The binder, a nanobody, covers a helical face of the transcriptional antiterminator Rof from the Bacteroidota/Chlorobiota group, together with a neighbouring strand and loops. All structures and binding effects described here are computed, not measured.

Target sequence: MSDSYRPIDCSLYDHYEAWATLRTVVHLEHVSEDGTPQASEGRIVDLFLRGKEEWLRLDDDTEVRLDRIRSARGIPDASSR

Starting nanobody: QVQLVESGGGLVQAGGSLRLSCAASGATSSLDLMTWFRQAPGKEREFVAAVDLTGGGTTYLPSVKGRFTISRDNAKNTVYLQMSSLKPEDTAVYYCGGLGADPDDGGGLEDYWGQGTQVTVSS

Predicted structure:
Amino acid sequence: MSDSYRPIDCSLYDHYEAWATLRTVVHLEHVSEDGTPQASEGRIVDLFLRGKEEWLRLDDDTEVRLDRIRSARGIPDASSR
Amino acid sequence: QVQLVESGGGLVQAGGSLRLSCAASGATSSLDLMTWFRQAPGKEREFVAAVDLTGGGTTYLPSVKGRFTISRDNAKNTVYLQMSSLKPEDTAVYYCGGLGADPDDGGGLEDYWGQGTQVTVSS
């Protein structure tokens, strides 16, 4: 397999790690485990694996499974309101 | 959907400089982050640099910090990687990446990749 140079499984995870390193405040639209729409906002402080599941943790200790994220946007000059 | 096209790679002597470009086209307003990764033969892909398109913050792989600069041209949706003081260990295919929502799929999160551009640094 000499032609597989495009990252697939790890690439999105690596991009979230870049946001964490940048300390960007992110706005996440996601679903809880019962399917309820949720919105969360904060800096990503950790990315981790729980078994085969990829997760992030925000600076308020909220944990979100990456496959449940429906949209993610960076927010410039984050300020807590 | 977003297309990313890299350019500017080539052969350069150690100590030299190159400027890579990544032009984004399509639904580029959905991009919040653009990145550079590199992969040398037989090695895992390695993060190089990122720029936050919403706030302009940048971050770098420690081994390139001070030698590489990522920047953007807001008017053209183009990101650059200025590489200086190049070393043979910088030899790799460099890939541009992007992170954003897919507006065609109701805003689902998506990453995008270019085809790669070869950088070869001779000793």
């Amino acid at each position: 397999m000499s032609d597989s140079y495009r990252p697939i499984d790890c690439s999105l995870y690596d991009h979230y790690e870049a946001w964490a390193t940048l300390r960007t405040v992110v706005h996440l639209e996601h679903v809880s485990e019962d399917g309820t729409p949720q919105a969360s906002e904060g800096r990503i402080v950790d990315l981790f694996l729980r078994g085969k599941e990829e997760w992030l943790r925000l600076d308020d200790d909220t944990e979100v499974r990456l496959d449940r994220i429906r949209s993610a946007r960076g927010i410039p000059d984050a300020s807590s309101r | 959907q977003v297309q990313l096209v890299e350019s500017g790679g080539g052969l350069v002597q150690a100590g030299g400089s190159l400027r890579l470009s990544c032009a984004a086209s399509g639904a580029t307003s959905s991009l919040d982050l653009m990145t550079w990764f590199r992969q040398a033969p037989g090695k895992e892909r390695e993060f190089v640099a990122a720029v936050d398109l919403t706030g302009g913050g940048t971050t770098y792989l420690p081994s390139v910090k001070g030698r590489f600069t990522i920047s953007r041209d807001n008017a053209k949706n183009t990101v650059y990687l200025q590489m200086s003081s190049l070393k043979p260990e910088d030899t790799a295919v460099y890939y541009c990446g992007g992170l954003g929502a897919d507006p065609d799929d109701g805003g689902g999160l998506e990453d995008y990749w270019g085809q790669g551009t070869q950088v070869t640094v001779s000793s």

Numbering is sequential along each chain and follows no antibody scheme.

## Design 1: CDR2 and CDR3

The binder takes serine in place of Thr54, leucine in place of Thr59 and tryptophan in place of Gly108. Originally, Thr54 rests on target Gly74 and Pro76, Thr59 meets target Thr21 and Leu22, and Gly108 grazes target Arg70. Together, the substitutions are predicted to make binding neither tighter nor looser. Ser54 adds a hydrogen bond to the target's Gly74 backbone, Leu59 reaches target Ala18, and Trp108 covers target Asp67 to Arg70, without evident benefit. The starting nanobody remains the running best.

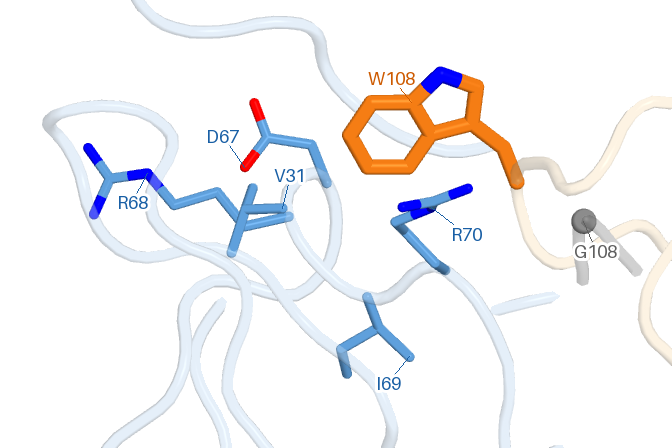
Tryptophan (orange) in place of Gly108 (gray), with target Val31 and Asp67 to Arg70 (blue). Only one of the repeated predictions is pictured each time, with dashes for its possible hydrogen bonds; the text follows the consensus of the predictions, so the two can differ.

## Design 2: position 111

Arginine goes in place of Asp111, a CDR3 residue that hydrogen-bonds to target Ser11 and the Leu12 backbone. Predicted binding is lower. No reliable pose emerges, perhaps because arginine is too long for this site.

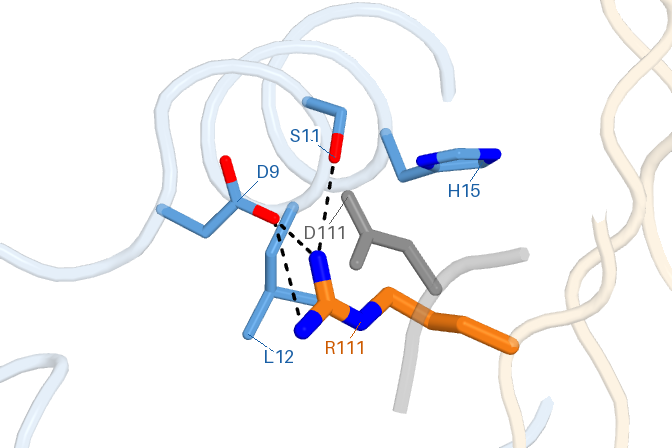
Arginine in place of Asp111, with target Ser11, Leu12 and His15.

## Design 3: position 98

Leucine goes in place of Gly98, in CDR3, which skims target His15. What this produces in the model is weaker binding. The binder's placement becomes uncertain, suggesting little room for a large side chain.

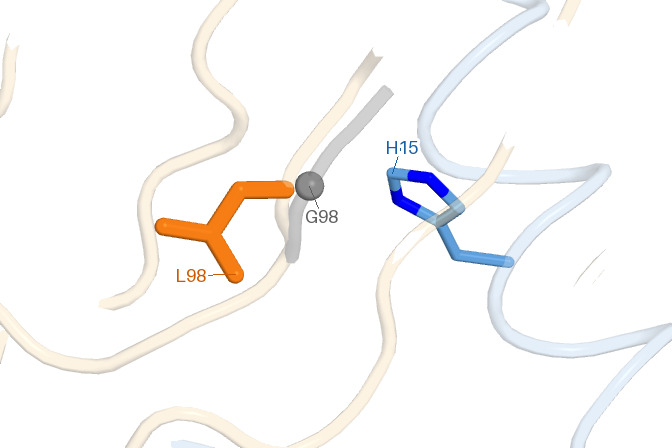
Leucine in place of Gly98, with target His15.

## Design 4: position 54

Isoleucine in place of Thr54 alters the contact with target Gly74 and Pro76. The change is predicted to be roughly affinity-neutral and is dropped. Ile54 keeps only Pro76, and binder Asp32 loses its salt bridge to target Arg73 but gains target Trp19, so gains and losses may cancel.

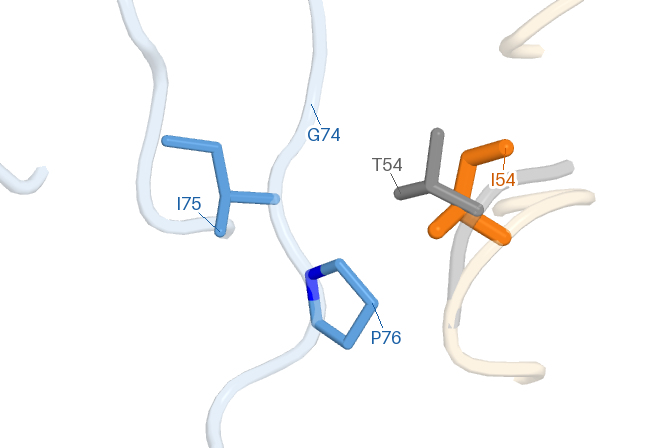
Isoleucine in place of Thr54, with target Gly74, Ile75 and Pro76.

## Design 5: position 29

Glycine goes in place of Ser29, in CDR1, which only brushes target Arg73. The binder is expected to be neither tighter nor looser, and the running best stands. Gly29 is equally peripheral, which probably explains the tolerance.

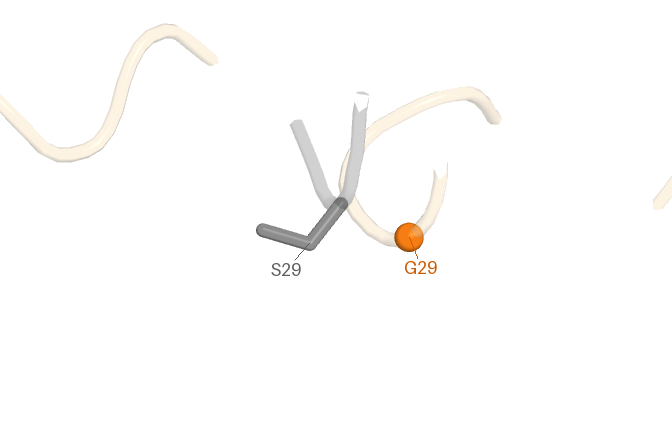
Glycine in place of Ser29, with no target residue near enough to show.

## Design 6: position 97

Arginine goes in place of Gly97, a CDR3 residue in marginal contact with target His15. Computed binding is lower. The complex has no dependable geometry, possibly because arginine crowds the target helix.

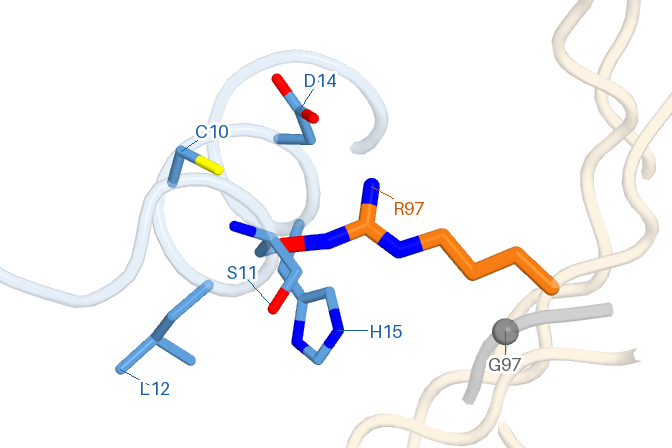
Arginine in place of Gly97, with target Ser11, Asp14 and His15.

## Design 7: all three CDRs

The binder takes methionine in place of Leu33, valine in place of Thr54 and valine in place of Gly108. Leu33 lies against target His15 and Trp19, Thr54 against target Gly74 and Pro76, and Gly108 near target Arg70. What the trio produces is much tighter predicted binding, and this becomes the running best.

Met33 additionally reaches target Ala18 and Leu22, Val54 adds target Ile75, and Val108 hardly engages. Binder Trp113 gains a hydrogen bond to target Ser11, while binder Asp32 loses its salt bridge. Broader nonpolar packing plausibly explains the gain, though no single substitution can be credited.

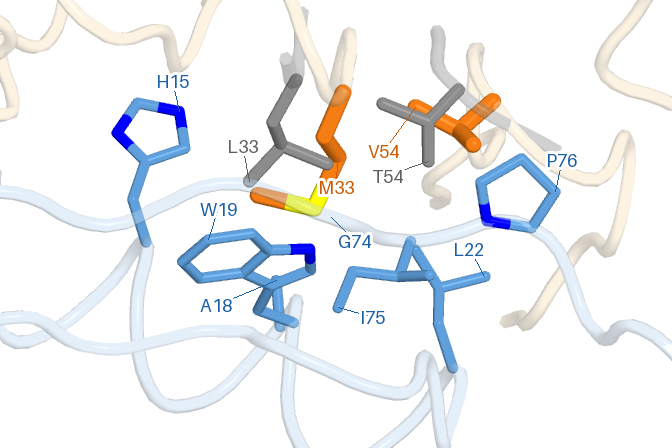
Methionine in place of Leu33 and valine in place of Thr54, with target His15, Ala18, Trp19, Leu22 and Gly74 to Pro76.

## Design 8: CDR1 and CDR3

This design has leucine in place of Thr35, methionine in place of Leu109 and leucine in place of Asp111. In the running best, Thr35 and Asp111 both hydrogen-bond to target His15, while Leu109 contacts target Leu12, Tyr16, Trp19 and Ala72. The combination is modelled as strongly affinity-reducing. No credible pose remains. Removing both partners of His15 may contribute, but the effects cannot be separated.

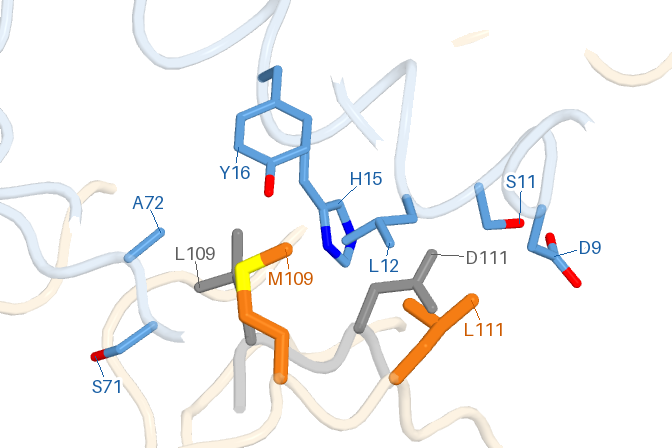
Methionine in place of Leu109 and leucine in place of Asp111, with target Leu12, His15, Tyr16 and Ala72.

## Design 9: CDR1 and CDR3

Tyrosine goes in place of Asp32, phenylalanine in place of Glu110 and alanine in place of Asp111. Asp32 touches target Trp19, Arg73 and Gly74, Glu110 grazes target Leu12, and Asp111 holds target Ser11, Leu12 and His15. The set is expected to make a far looser binder. No pose is trustworthy, perhaps because two contact patches are disturbed at once.

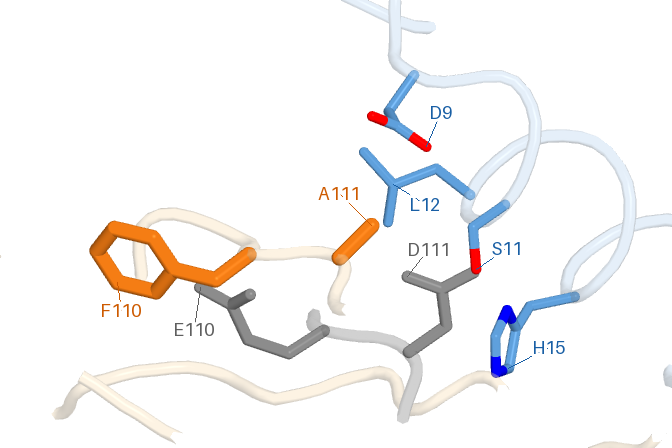
Phenylalanine in place of Glu110 and alanine in place of Asp111, with target Ser11, Leu12 and His15.

## Design 10: position 32

Serine goes in place of Asp32, which leans on target Trp19 and Arg73 and hydrogen-bonds to the Gly74 backbone. Predicted binding is much lower. The binder shifts, Ser32 only skims target Ala72 and Arg73, and binder Met33, Ala50 and Asp52 lose their packing against target Leu22. In this sequence, aspartate apparently helps hold the pose.

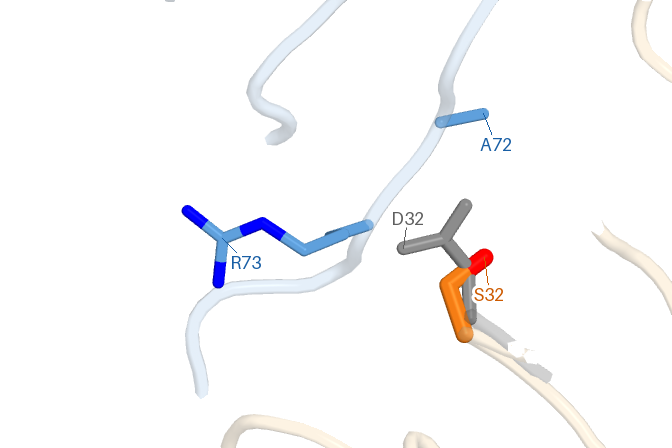
Serine in place of Asp32, with target Ala72 and Arg73 and the old binder laid onto the new pose.

## Design 11: position 111

Alanine in place of Asp111 trims the side chain facing target Ser11, Leu12 and His15. What results is far weaker computed binding. The pose is unresolved, probably because alanine gives up the hydrogen bonds and offers little packing in return.

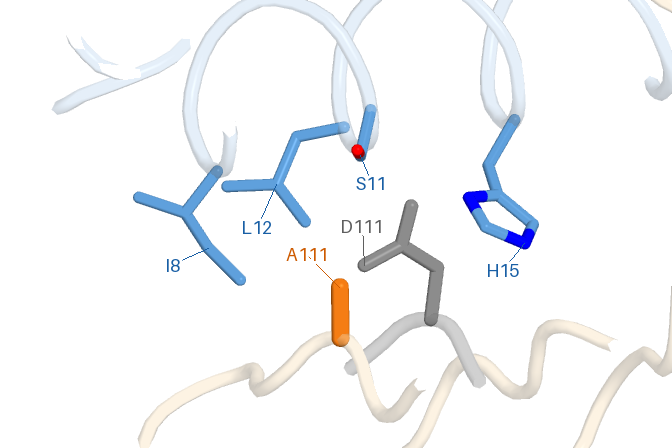
Alanine in place of Asp111, with target Ser11, Leu12 and His15.

## Design 12: position 50

Phenylalanine goes in place of Ala50, a CDR2 residue resting on target Leu22. The variant is predicted to reduce affinity sharply. The binder cannot be placed reliably, suggesting that the ring overfills the space.

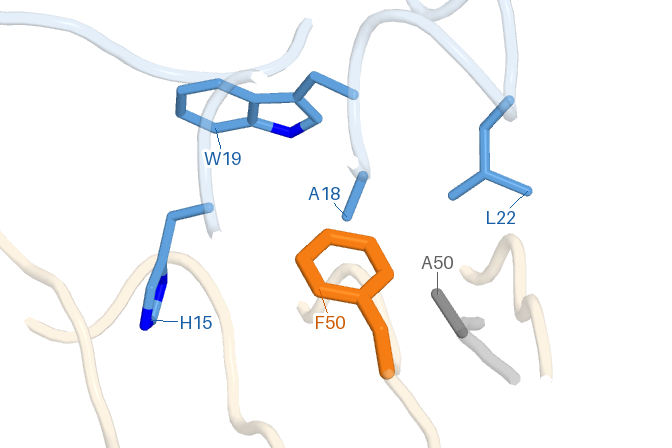
Phenylalanine in place of Ala50, with target Ala18, Trp19 and Leu22.

## Design 13: CDR2 and CDR3

The binder takes methionine in place of Asp52, tyrosine in place of Val54 and leucine in place of Gly98. Asp52 contacts target Leu22 and Thr24, Val54 covers target Gly74 to Pro76, and Gly98 brushes target His15. These are predicted to make the binder much looser. No convincing pose appears. Leu98 is already unfavorable alone in design 3, and the other enlargements may add crowding.

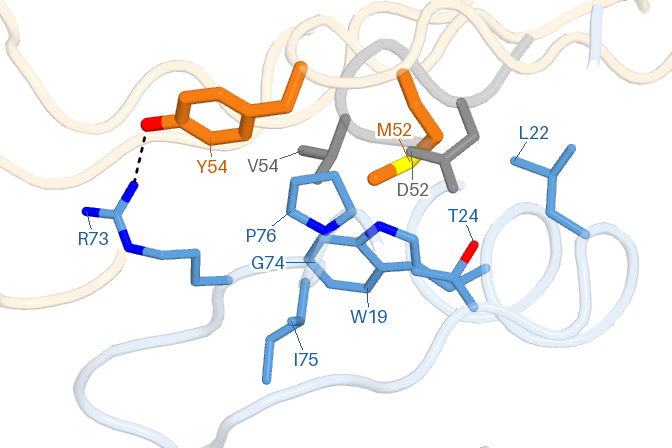
Methionine in place of Asp52 and tyrosine in place of Val54, with target Leu22, Thr24 and Gly74 to Pro76.

## Design 14: position 52

Threonine goes in place of Asp52, which touches target Leu22 and hydrogen-bonds to target Thr24. Modelled binding is far lower. The pose is uncertain, and branched, neutral threonine may be unable to reproduce the carboxylate's hydrogen bond.

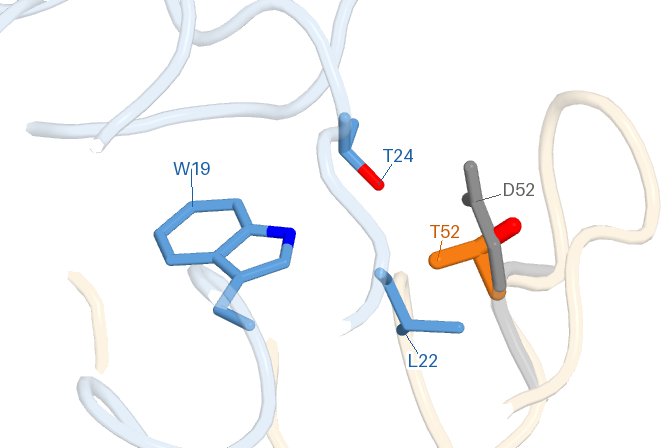
Threonine in place of Asp52, laid onto the earlier pose, with target Trp19, Leu22 and Thr24.

## Design 15: position 111

Leucine goes in place of Asp111, the hydrogen-bond partner of target Ser11, His15 and the Leu12 backbone. What it produces is tighter predicted binding and a new running best.

Leu111 lies against all three residues without those bonds. Binder Asp32 regains its salt bridge to target Arg73, binder Arg45 loses its own to target Asp14, and framework Phe37 and Phe47 gain target Ser11 and Asp14, respectively. Leucine seems to replace polar contacts with packing that alanine is too small to supply. The loss in design 8 therefore probably involves its other substitutions.

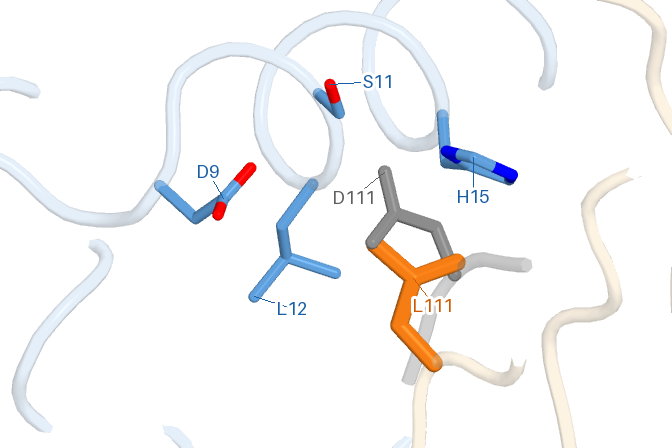
Leucine in place of Asp111, with target Ser11, Leu12 and His15.

## Design 16: position 32

Serine again goes in place of Asp32, which now salt-bridges to target Arg73 besides contacting Trp19 and Gly74. The change is computed to be affinity-enhancing and is carried forward.

Ser32 keeps the Arg73 packing and the hydrogen bond to the Gly74 backbone. In CDR3, the Gly107 backbone gains a hydrogen bond to target Ser71, and Leu109 gains contact with target Leu12. Only Leu111 distinguishes this from design 10, so it may seat the binder in a way that suits the smaller serine.

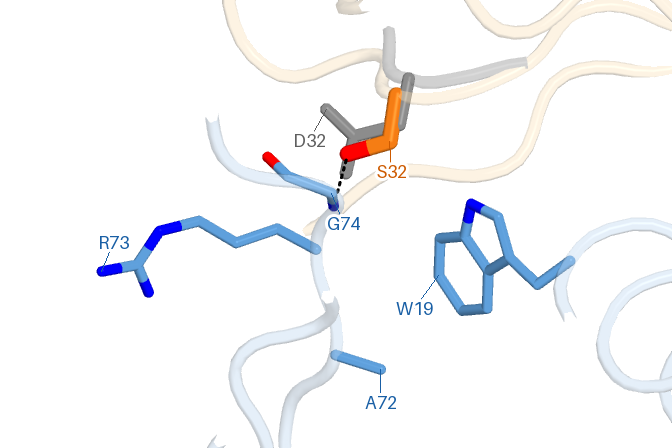
Serine in place of Asp32, with target Trp19, Arg73 and Gly74.

## Design 17: all three CDRs

Asparagine goes in place of Ser32, arginine in place of Thr58 and phenylalanine in place of Leu111. Ser32 meets target Arg73 and Gly74, Thr58 grazes target Leu22, and Leu111 covers target Ser11, Leu12 and His15. Together they are expected to make the binder far looser. Without a reliable pose, contacts cannot identify the cause, although all three add bulk.

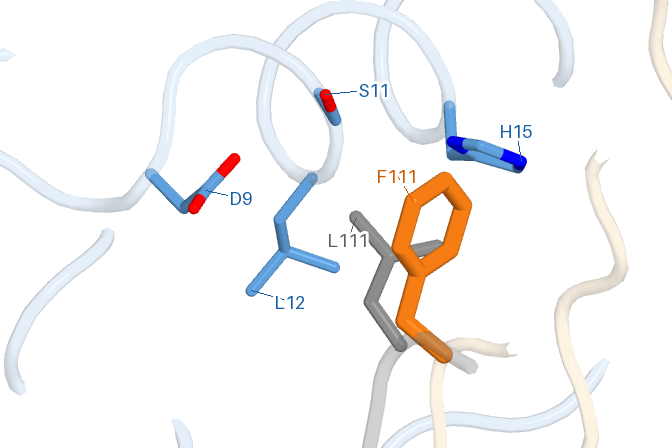
Phenylalanine in place of Leu111, with target Ser11, Leu12 and His15.

## What the predictions favor

Design 16 is the overall best, with far better predicted binding than the start. It carries Ser32, Met33, Val54, Val108 and Leu111.

Final sequence: QVQLVESGGGLVQAGGSLRLSCAASGATSSLSMMTWFRQAPGKEREFVAAVDLVGGGTTYLPSVKGRFTISRDNAKNTVYLQMSSLKPEDTAVYYCGGLGADPDDGGVLELYWGQGTQVTVSS

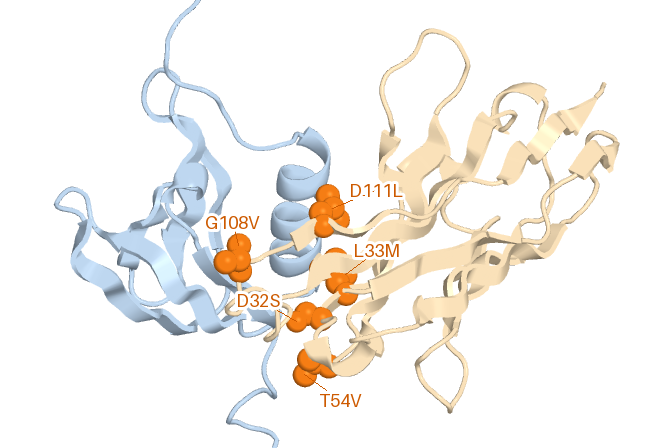
The final complex, with the target pale blue, the binder pale orange and substituted side chains as orange spheres.

The predictions favor nonpolar cover for the target helix from Ser11 to Leu22, supplied by binder Met33, Leu99, Leu109 and Leu111 and framework Phe37, Phe47 and Trp113, with Val54 on the target's Gly74 to Pro76 loop. Short polar binder residues supply hydrogen bonds: Thr35 to target His15, Asp52 to target Thr24, and Ser32 to the target's Gly74 backbone, serine being favored only alongside Leu111. The predictions disfavor bulky residues at binder positions 50, 97 and 98, threonine at 52, and alanine or arginine at 111, where a medium-sized aliphatic side chain fares best.